# Designing a minibinder against MftB

The target is the mycofactocin system protein MftB from an unclassified Hydrogenophaga.

Target sequence: MSPASAFAFPEASGLMPGGKLFFQNPLVVLHWRSFEEEFVVFDQLSGITYRFDVLKAFVLDVLAQGHHSEASLVLQVVEHLGSVDATVIPPLVHNILEELHGAGLVEVAEA

Starting binder sequence: SEEEAKRAVLELVEIGIEYFESPSEEVANRYLNKGNNLTDEEFLMFFKLREKGVKGELDPEEYAVFSRFKFKVQ

Computed backbone of the complex, before any changes:
Amino acid sequence: MSPASAFAFPEASGLMPGGKLFFQNPLVVLHWRSFEEEFVVFDQLSGITYRFDVLKAFVLDVLAQGHHSEASLVLQVVEHLGSVDATVIPPLVHNILEELHGAGLVEVAEA
Amino acid sequence: SEEEAKRAVLELVEIGIEYFESPSEEVANRYLNKGNNLTDEEFLMFFKLREKGVKGELDPEEYAVFSRFKFKVQ
Repeated sequence: MSPASAFAFPEASGLMPGGKLFFQNPLVVLHWRSFEEEFVVFDQLSGITYRFDVLKAFVLDVLAQGHHSEASLVLQVVEHLGSVDATVIPPLVHNILEELHGAGLVEVAEA
Repeated sequence: SEEEAKRAVLELVEIGIEYFESPSEEVANRYLNKGNNLTDEEFLMFFKLREKGVKGELDPEEYAVFSRFKFKVQ
């Protein structure tokens, strides 16, 4: 909990404050198997096995490697997919993050 | 064969159920080893059986196993 956000020094910190940073839940151990565009992920912590589509698998893989804002993820998805209408990507990424967070696979930190 | 692929998948799912009910590293390793050693045909059969489950088309043996398996399509 960051009680200082109302007294925060957004401009004074030297960083652009605000926004959430997402990352893979560090307590979760994931095991992947894929074939063609089918992805299966075993979450050893929960004992649940998931089937993910290509985009959701990509987002989770990016978040396993570091912390990212939603905007950063959108840019990486657009770059990864190439010739796509970039205006459709932000809502897709938003929904993916909500689903992954609800599943306990992704965590969020306040900046 | 299709029947051999189904049997391999049901064996895998049973290990996954065992892990969920009584977690241990030994059982997790058995699950992962079995899963990683599936042929491509067996791997695709896994999705086929899951799809049958969604449609309510599993036979009694398949249902008895798959109904207990913690699997989510995201």

Every structure and every effect on binding described here is computed, so each is presumably a reasonable guess but none is a measurement.

## Helices 2 and 3 against the target's strands

What happens with the swap F43V, in the binder's helix 3, where the phenylalanine lies against target R33, S34, F35 and V40? Computed binding goes down sharply from the starting design. The variant has no reliable placement on the target, so there are no new contacts to read. Valine is short and branched, and probably cannot cover this patch as a flat ring does.

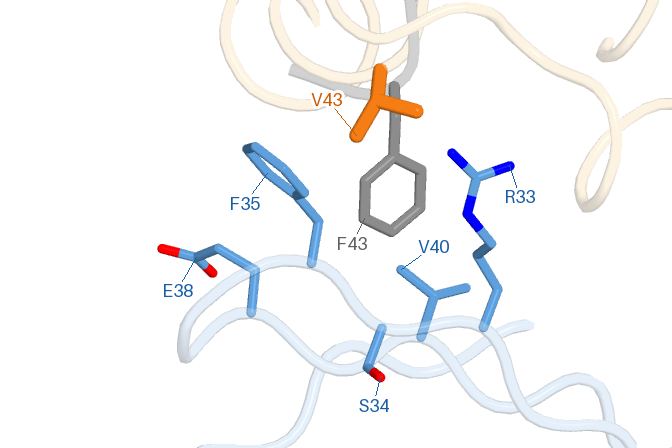
F43V, with the variant laid onto the earlier pose, showing the old side chain in gray, the new one in orange and target R33, S34, F35, E38 and V40 in blue. Throughout, dashed lines are the polar contacts of just the one model drawn; some don't hold up in repeat predictions, and the text doesn't count them.

Binder L32, in helix 2, rests on the rings of target H31 and F42. How does L32Q fare? It is a far poorer predicted binder, and its position on the target is uncertain. Glutamine is close to leucine in size, so the likely problem is a polar amide in a spot that suits a hydrocarbon.

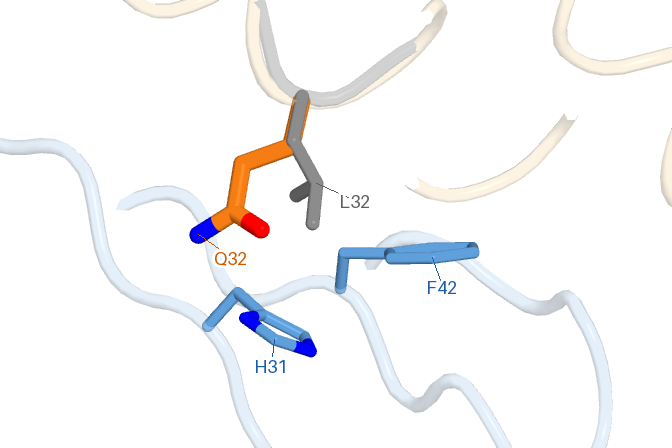
L32Q, overlaid on the earlier pose, with target H31 and F42.

Next door, binder Y31 leans on target F42 and hydrogen-bonds to target T49. What does Y31F do? Predicted affinity falls steeply, and no convincing complex forms. The swap removes only the hydroxyl, which suggests that the hydrogen bond to T49 matters in seating helix 2.

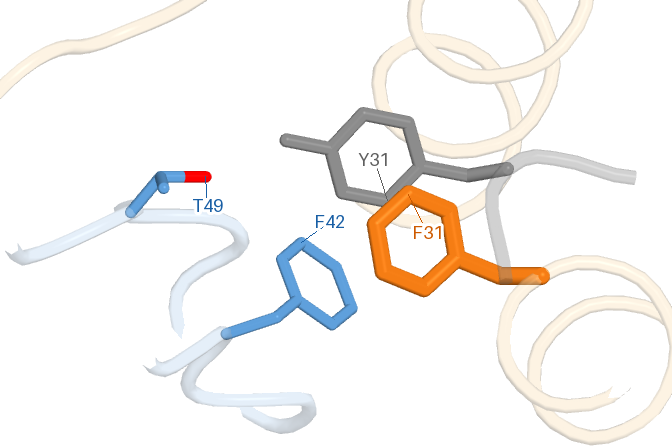
Y31F beside target F42 and T49.

Back in helix 3, what follows from F47A, where the binder's ring touches target E38, V40 and R51? Computed binding goes down a long way, and the starting design remains the running best. With no dependable bound structure to inspect, we can only infer that a methyl group leaves too much of this space empty.

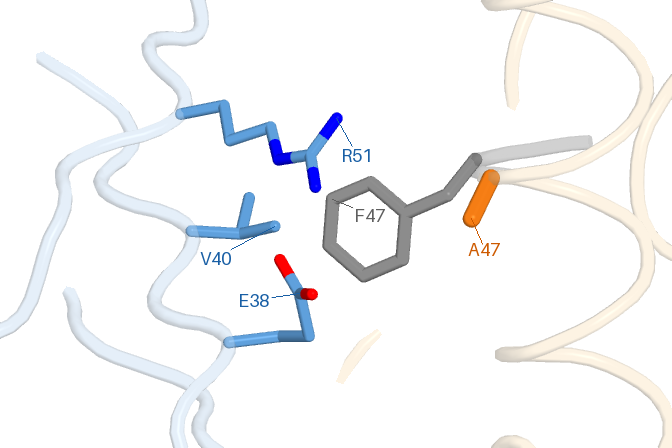
F47A, superimposed on the earlier pose, with target E38, V40 and R51.

## The rim of the interface

Binder F20, in helix 1, touches only target G47. Which way does F20N move the design? Predicted affinity rises, and this variant becomes the running best. The asparagine sits against G47 too, so the contacts do not explain the gain. Perhaps a small polar side chain suits this edge better than a large oily ring.

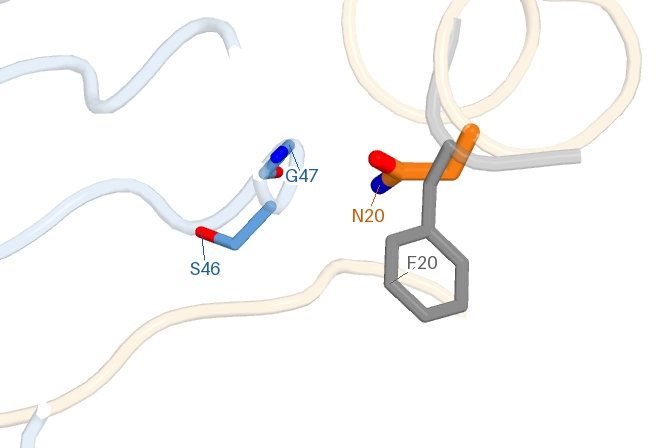
F20N near target S46 and G47.

What about reversing a charge in helix 3 with E51K, where the binder's glutamate has no lasting contact with the target? Computed binding stays about level, and the swap is not kept. The lysine finds no steady partner in this design either. Elsewhere, binder F43 picks up target S34 while binder N20 lets go of target G47, with no evident net effect.

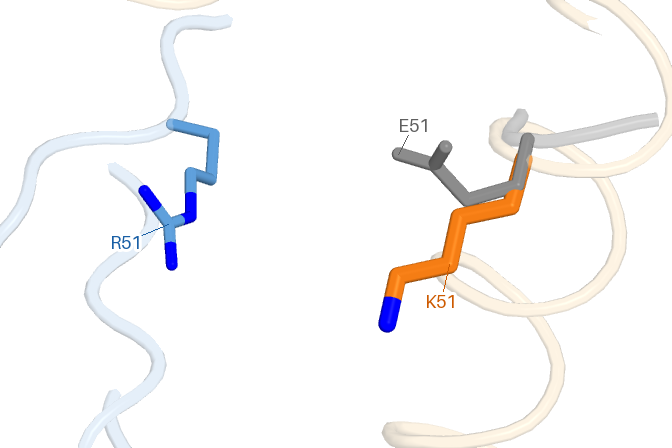
Binder swap E51K with target R51.

The neighbouring binder residue, R50, also makes no steady contact with the target. How does R50M compare? It is a better predicted binder, and the running best now carries F20N and R50M.

The methionine lies against target R51. The backbone of binder F47 gains a hydrogen bond to that arginine, and binder Q74 pairs its backbone with target D53. In exchange, binder N20 leaves target G47, binder F71 leaves target R51, and Q74 loses its hydrogen bond to target K56. Plausibly, the swap removes a positive charge near the target's arginine and offers it a flexible nonpolar surface instead.

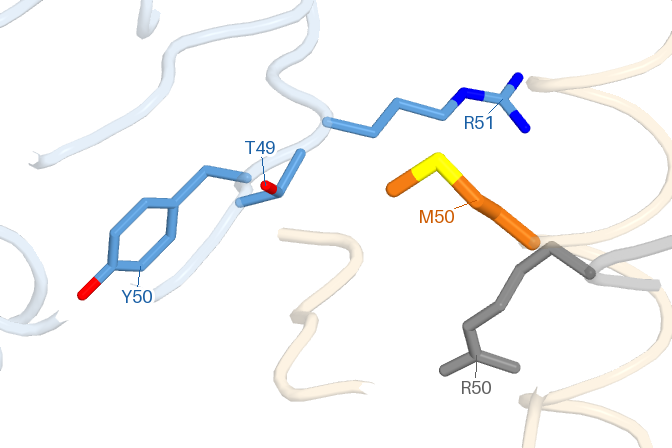
Binder swap R50M with target T49, Y50 and R51.

## Around the target's T49

The binder ends in a short strand that pairs with the target's strand through T49 and R51. Within it, binder F71 now touches only target T49, so what should we expect from F71A? Predicted affinity falls far below that of the running best, and the binder cannot be placed with any certainty. One side-chain partner hardly accounts for so large a loss. The ring may also help hold the binder's tail in shape, which alanine would do poorly.

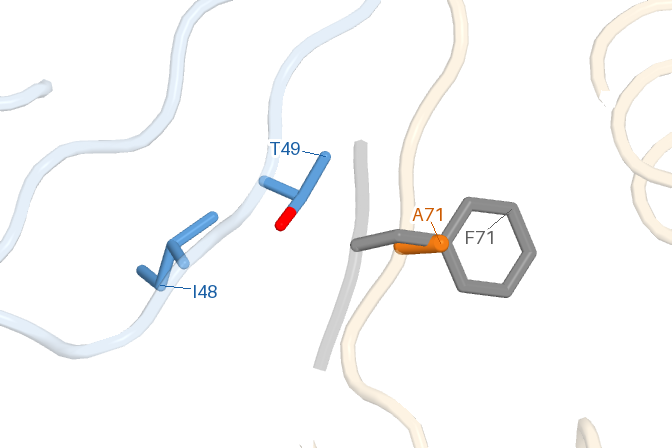
F71A, laid onto the earlier pose, with target I48 and T49.

Binder F69, in the loop leading into that strand, also rests on target T49. What is the effect of F69T? Computed binding goes down. The threonine makes no lasting contact with the target, and farther along the tail binder Q74 loses its backbone hydrogen bond with target D53. A short, partly polar side chain probably cannot replace the ring's cover over T49.

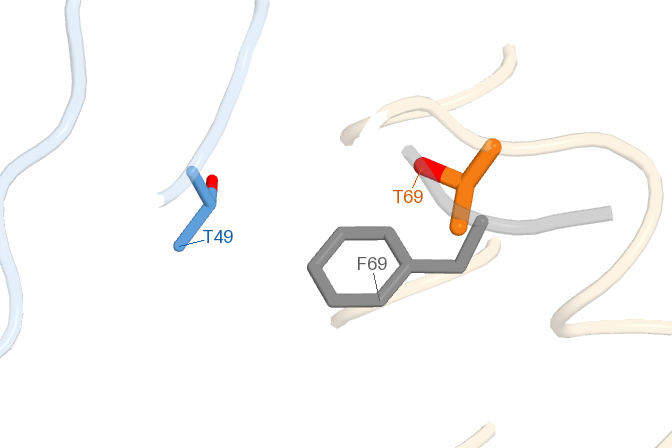
F69T next to target T49.

From helix 2, binder Y31 hydrogen-bonds to the same threonine while lying against target F42. How does the design respond to Y31W? The result is a much poorer predicted binder, with no trustworthy bound arrangement. Tryptophan can donate a hydrogen bond, but from a different place on a bulkier ring. Taken with Y31F, this trial suggests that the site needs a hydroxyl just where tyrosine puts it.

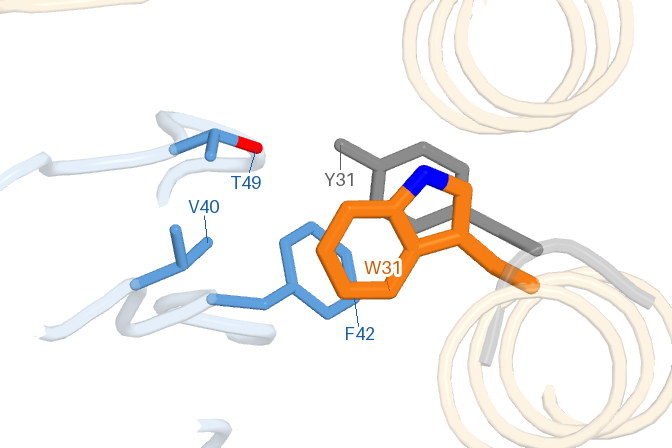
Y31W among target V40, F42 and T49.

Binder K70 lies along target I48, hydrogen-bonds to the backbone of target S46, and pairs its own backbone with target T49. Where does K70W take us? Predicted affinity falls a great deal, and the running best is unchanged.

The tryptophan keeps the I48 contact and the backbone pairing, but the bond to S46 disappears, as does one between binder E25 and target Q44. Those polar links may matter, and a slender, charged lysine may fit this spot better than a broad ring.

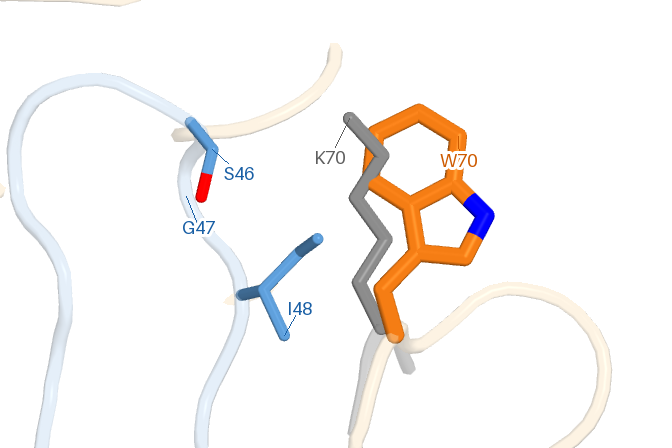
K70W with target S46, G47 and I48.

## Helix 3 and the binder's tail

Binder F43 still covers target R33, S34, F35 and V40. What does the larger ring of F43W bring? Predicted affinity hardly moves, so phenylalanine stays. The tryptophan holds on to R33, F35 and V40 but not S34, while binder N20 regains target G47 and binder F47 reaches target F35. Set beside the valine trial, this suggests that a flat ring matters more than its exact size.

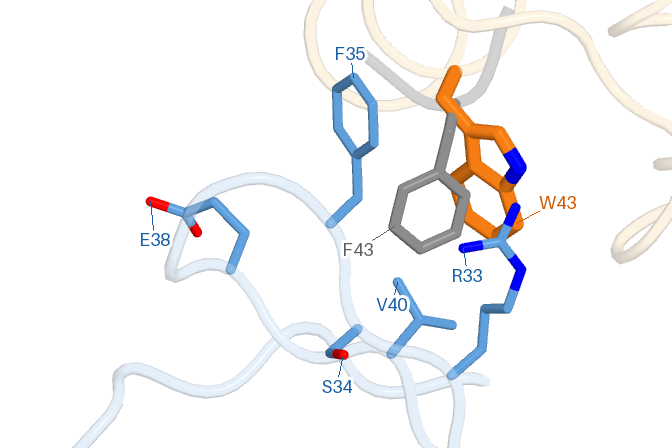
F43W against target R33, S34, F35, E38 and V40.

Binder D40 forms a salt bridge with target R33 in the starting design, but in the running best it only touches target F35. What comes of D40S? Computed binding is essentially unchanged, and the swap is set aside. Serine touches F35 as well, so it apparently does what the aspartate is doing in this design.

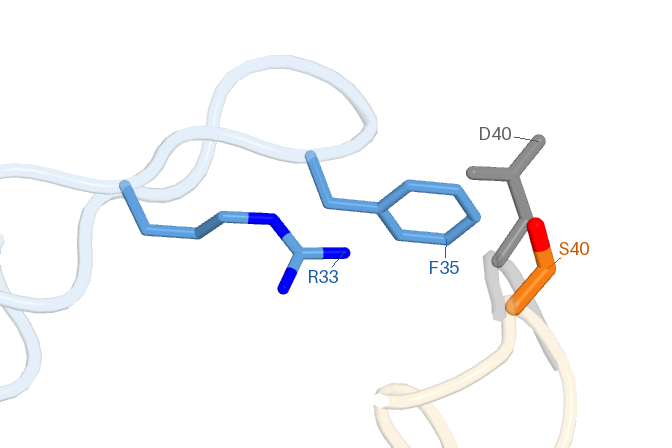
D40S with target R33 and F35.

In the tail, where binder F69 lies on target T49, how does F69H turn out? It makes a poorer predicted binder. The histidine only grazes T49. Both threonine and histidine are smaller and more polar than phenylalanine, so this position seems to favor a large nonpolar side chain.

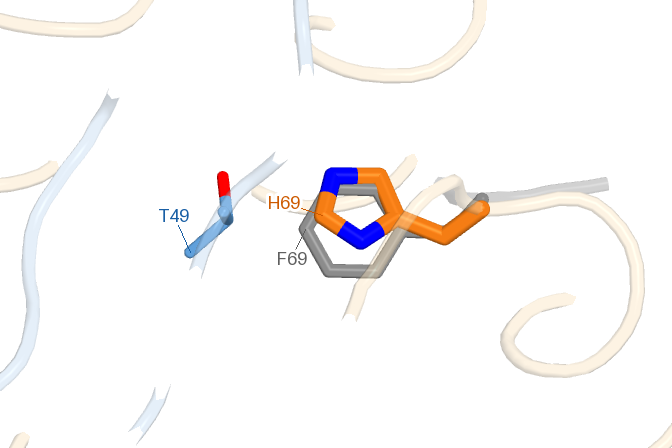
F69H beside target T49.

Binder M50 rests against target R51. What does M50Y do there? Predicted affinity falls, and methionine is retained. The tyrosine has no steady target partner, and although binder F71 returns to target R51, the backbone hydrogen bonds from binder F47 to target R51 and from binder Q74 to target D53 are lost. Both bonds appear with R50M, which suggests that a flexible chain settles here in a way a rigid ring cannot.

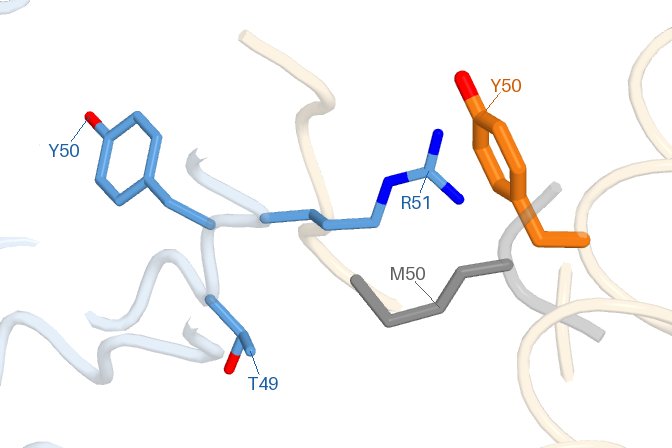
Binder swap M50Y with target T49, Y50 and R51.

Binder F47 now touches target E38, F39, V40 and R51, and its backbone hydrogen-bonds to that arginine. What would you expect of F47V? Computed binding goes up, and F47V joins F20N and R50M in the running best.

The valine touches only target E38, while binder D40 recovers its salt bridge with target R33. The shrunken footprint does not itself explain the gain. Valine may give enough bulk, where alanine does not, while letting helix 3 settle more comfortably than the ring does. The alanine trial uses the starting design, however, so the two are not strictly comparable.

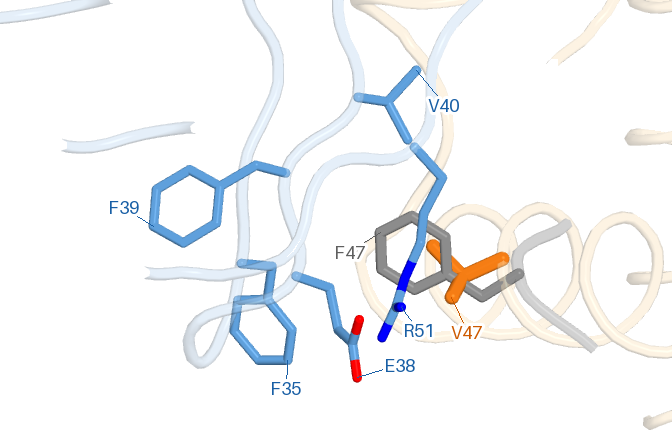
F47V with target F35, E38, F39, V40 and R51.

In this running best, binder F43 contacts target R33, S34, F35, E38 and V40. How does F43H compare? It is about as good a predicted binder, and phenylalanine is kept. The histidine lies against R33, S34, F35 and V40 and hydrogen-bonds to the backbone of E38. Binder L44 also reaches target E38, and binder F46 meets target V40. Even a polar ring seems to serve here, again pointing to shape as the main requirement.

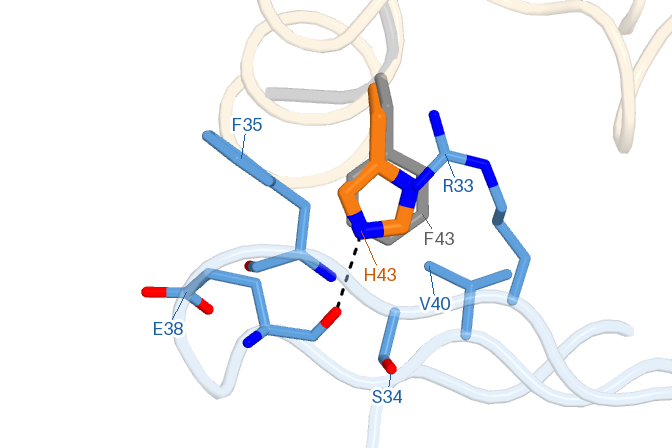
F43H against target R33, S34, F35, E38 and V40.

What happens when binder F71, still resting on target T49, undergoes the swap F71P? Predicted affinity holds roughly steady, and the running best keeps its phenylalanine. The proline only brushes T49, so close contact from this position is apparently dispensable here. Proline restricts the backbone and might preserve the tail's shape where alanine cannot, though this design also differs from the alanine variant in carrying F47V.

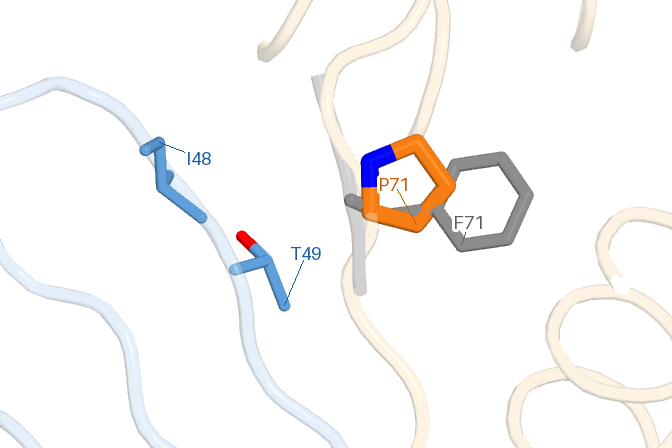
F71P with target I48 and T49.

Binder E51 now forms a salt bridge with target R51. What does E51K do with M50 and V47 in place? Computed binding goes up, and the swap is carried forward.

The lysine makes a salt bridge with target E38 and lies against target R51, even though that brings like charges close. Binder Q74 also gains a backbone hydrogen bond to that arginine. The same swap is neutral before R50M and F47V, so one or both of those changes probably give the lysine access to E38.

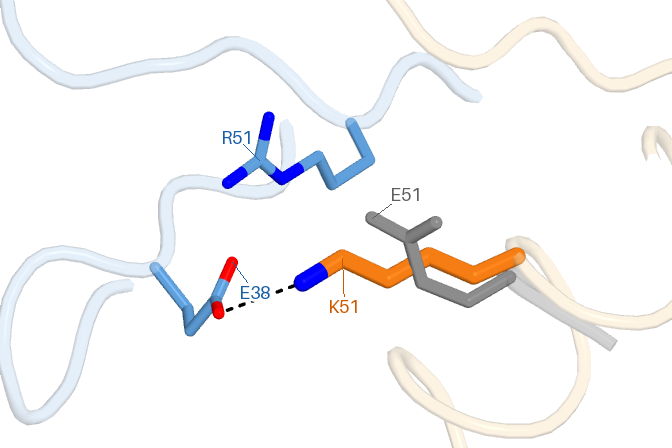
Binder swap E51K with target E38 and R51.

## The whole interface

The best design of the series carries F20N, F47V, R50M and E51K. It is a far better predicted binder than the starting design, and its interface is modelled with confidence.

Final binder sequence: SEEEAKRAVLELVEIGIEYNESPSEEVANRYLNKGNNLTDEEFLMFVKLMKKGVKGELDPEEYAVFSRFKFKVQ

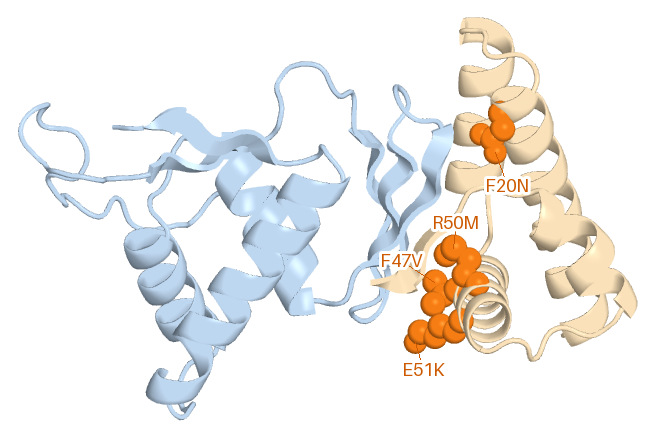
The whole final complex, with the target in pale blue, the binder in pale orange and the side chains that differ from the start as orange spheres.

So what does MftB want from a binder? The predictions favor a tail whose backbone, at binder K70, K72 and Q74, pairs with target T49, R51 and D53, with helices covering the adjoining strands. Around target H31, F42 and T49, they favor binder Y31 with its hydroxyl, a nonpolar L32 and a large nonpolar F69. The target patch formed by R33, S34, F35 and V40 calls for a flat ring at binder position 43, where phenylalanine, tryptophan and histidine do about equally well.

Near target E38, V40 and R51, the favored binder combination is a compact V47, a flexible M50 and a positive K51, with the lysine helping only in the design that has the other two. At the rim, binder position 20 does better with asparagine than with phenylalanine, and position 40 tolerates serine in a design where its salt bridge is already absent.

The predictions argue against alanine at binder positions 47 and 71, valine at 43, more polar side chains at 32 and 69, other aromatic rings at 31, and bulky rings at 50 and 70.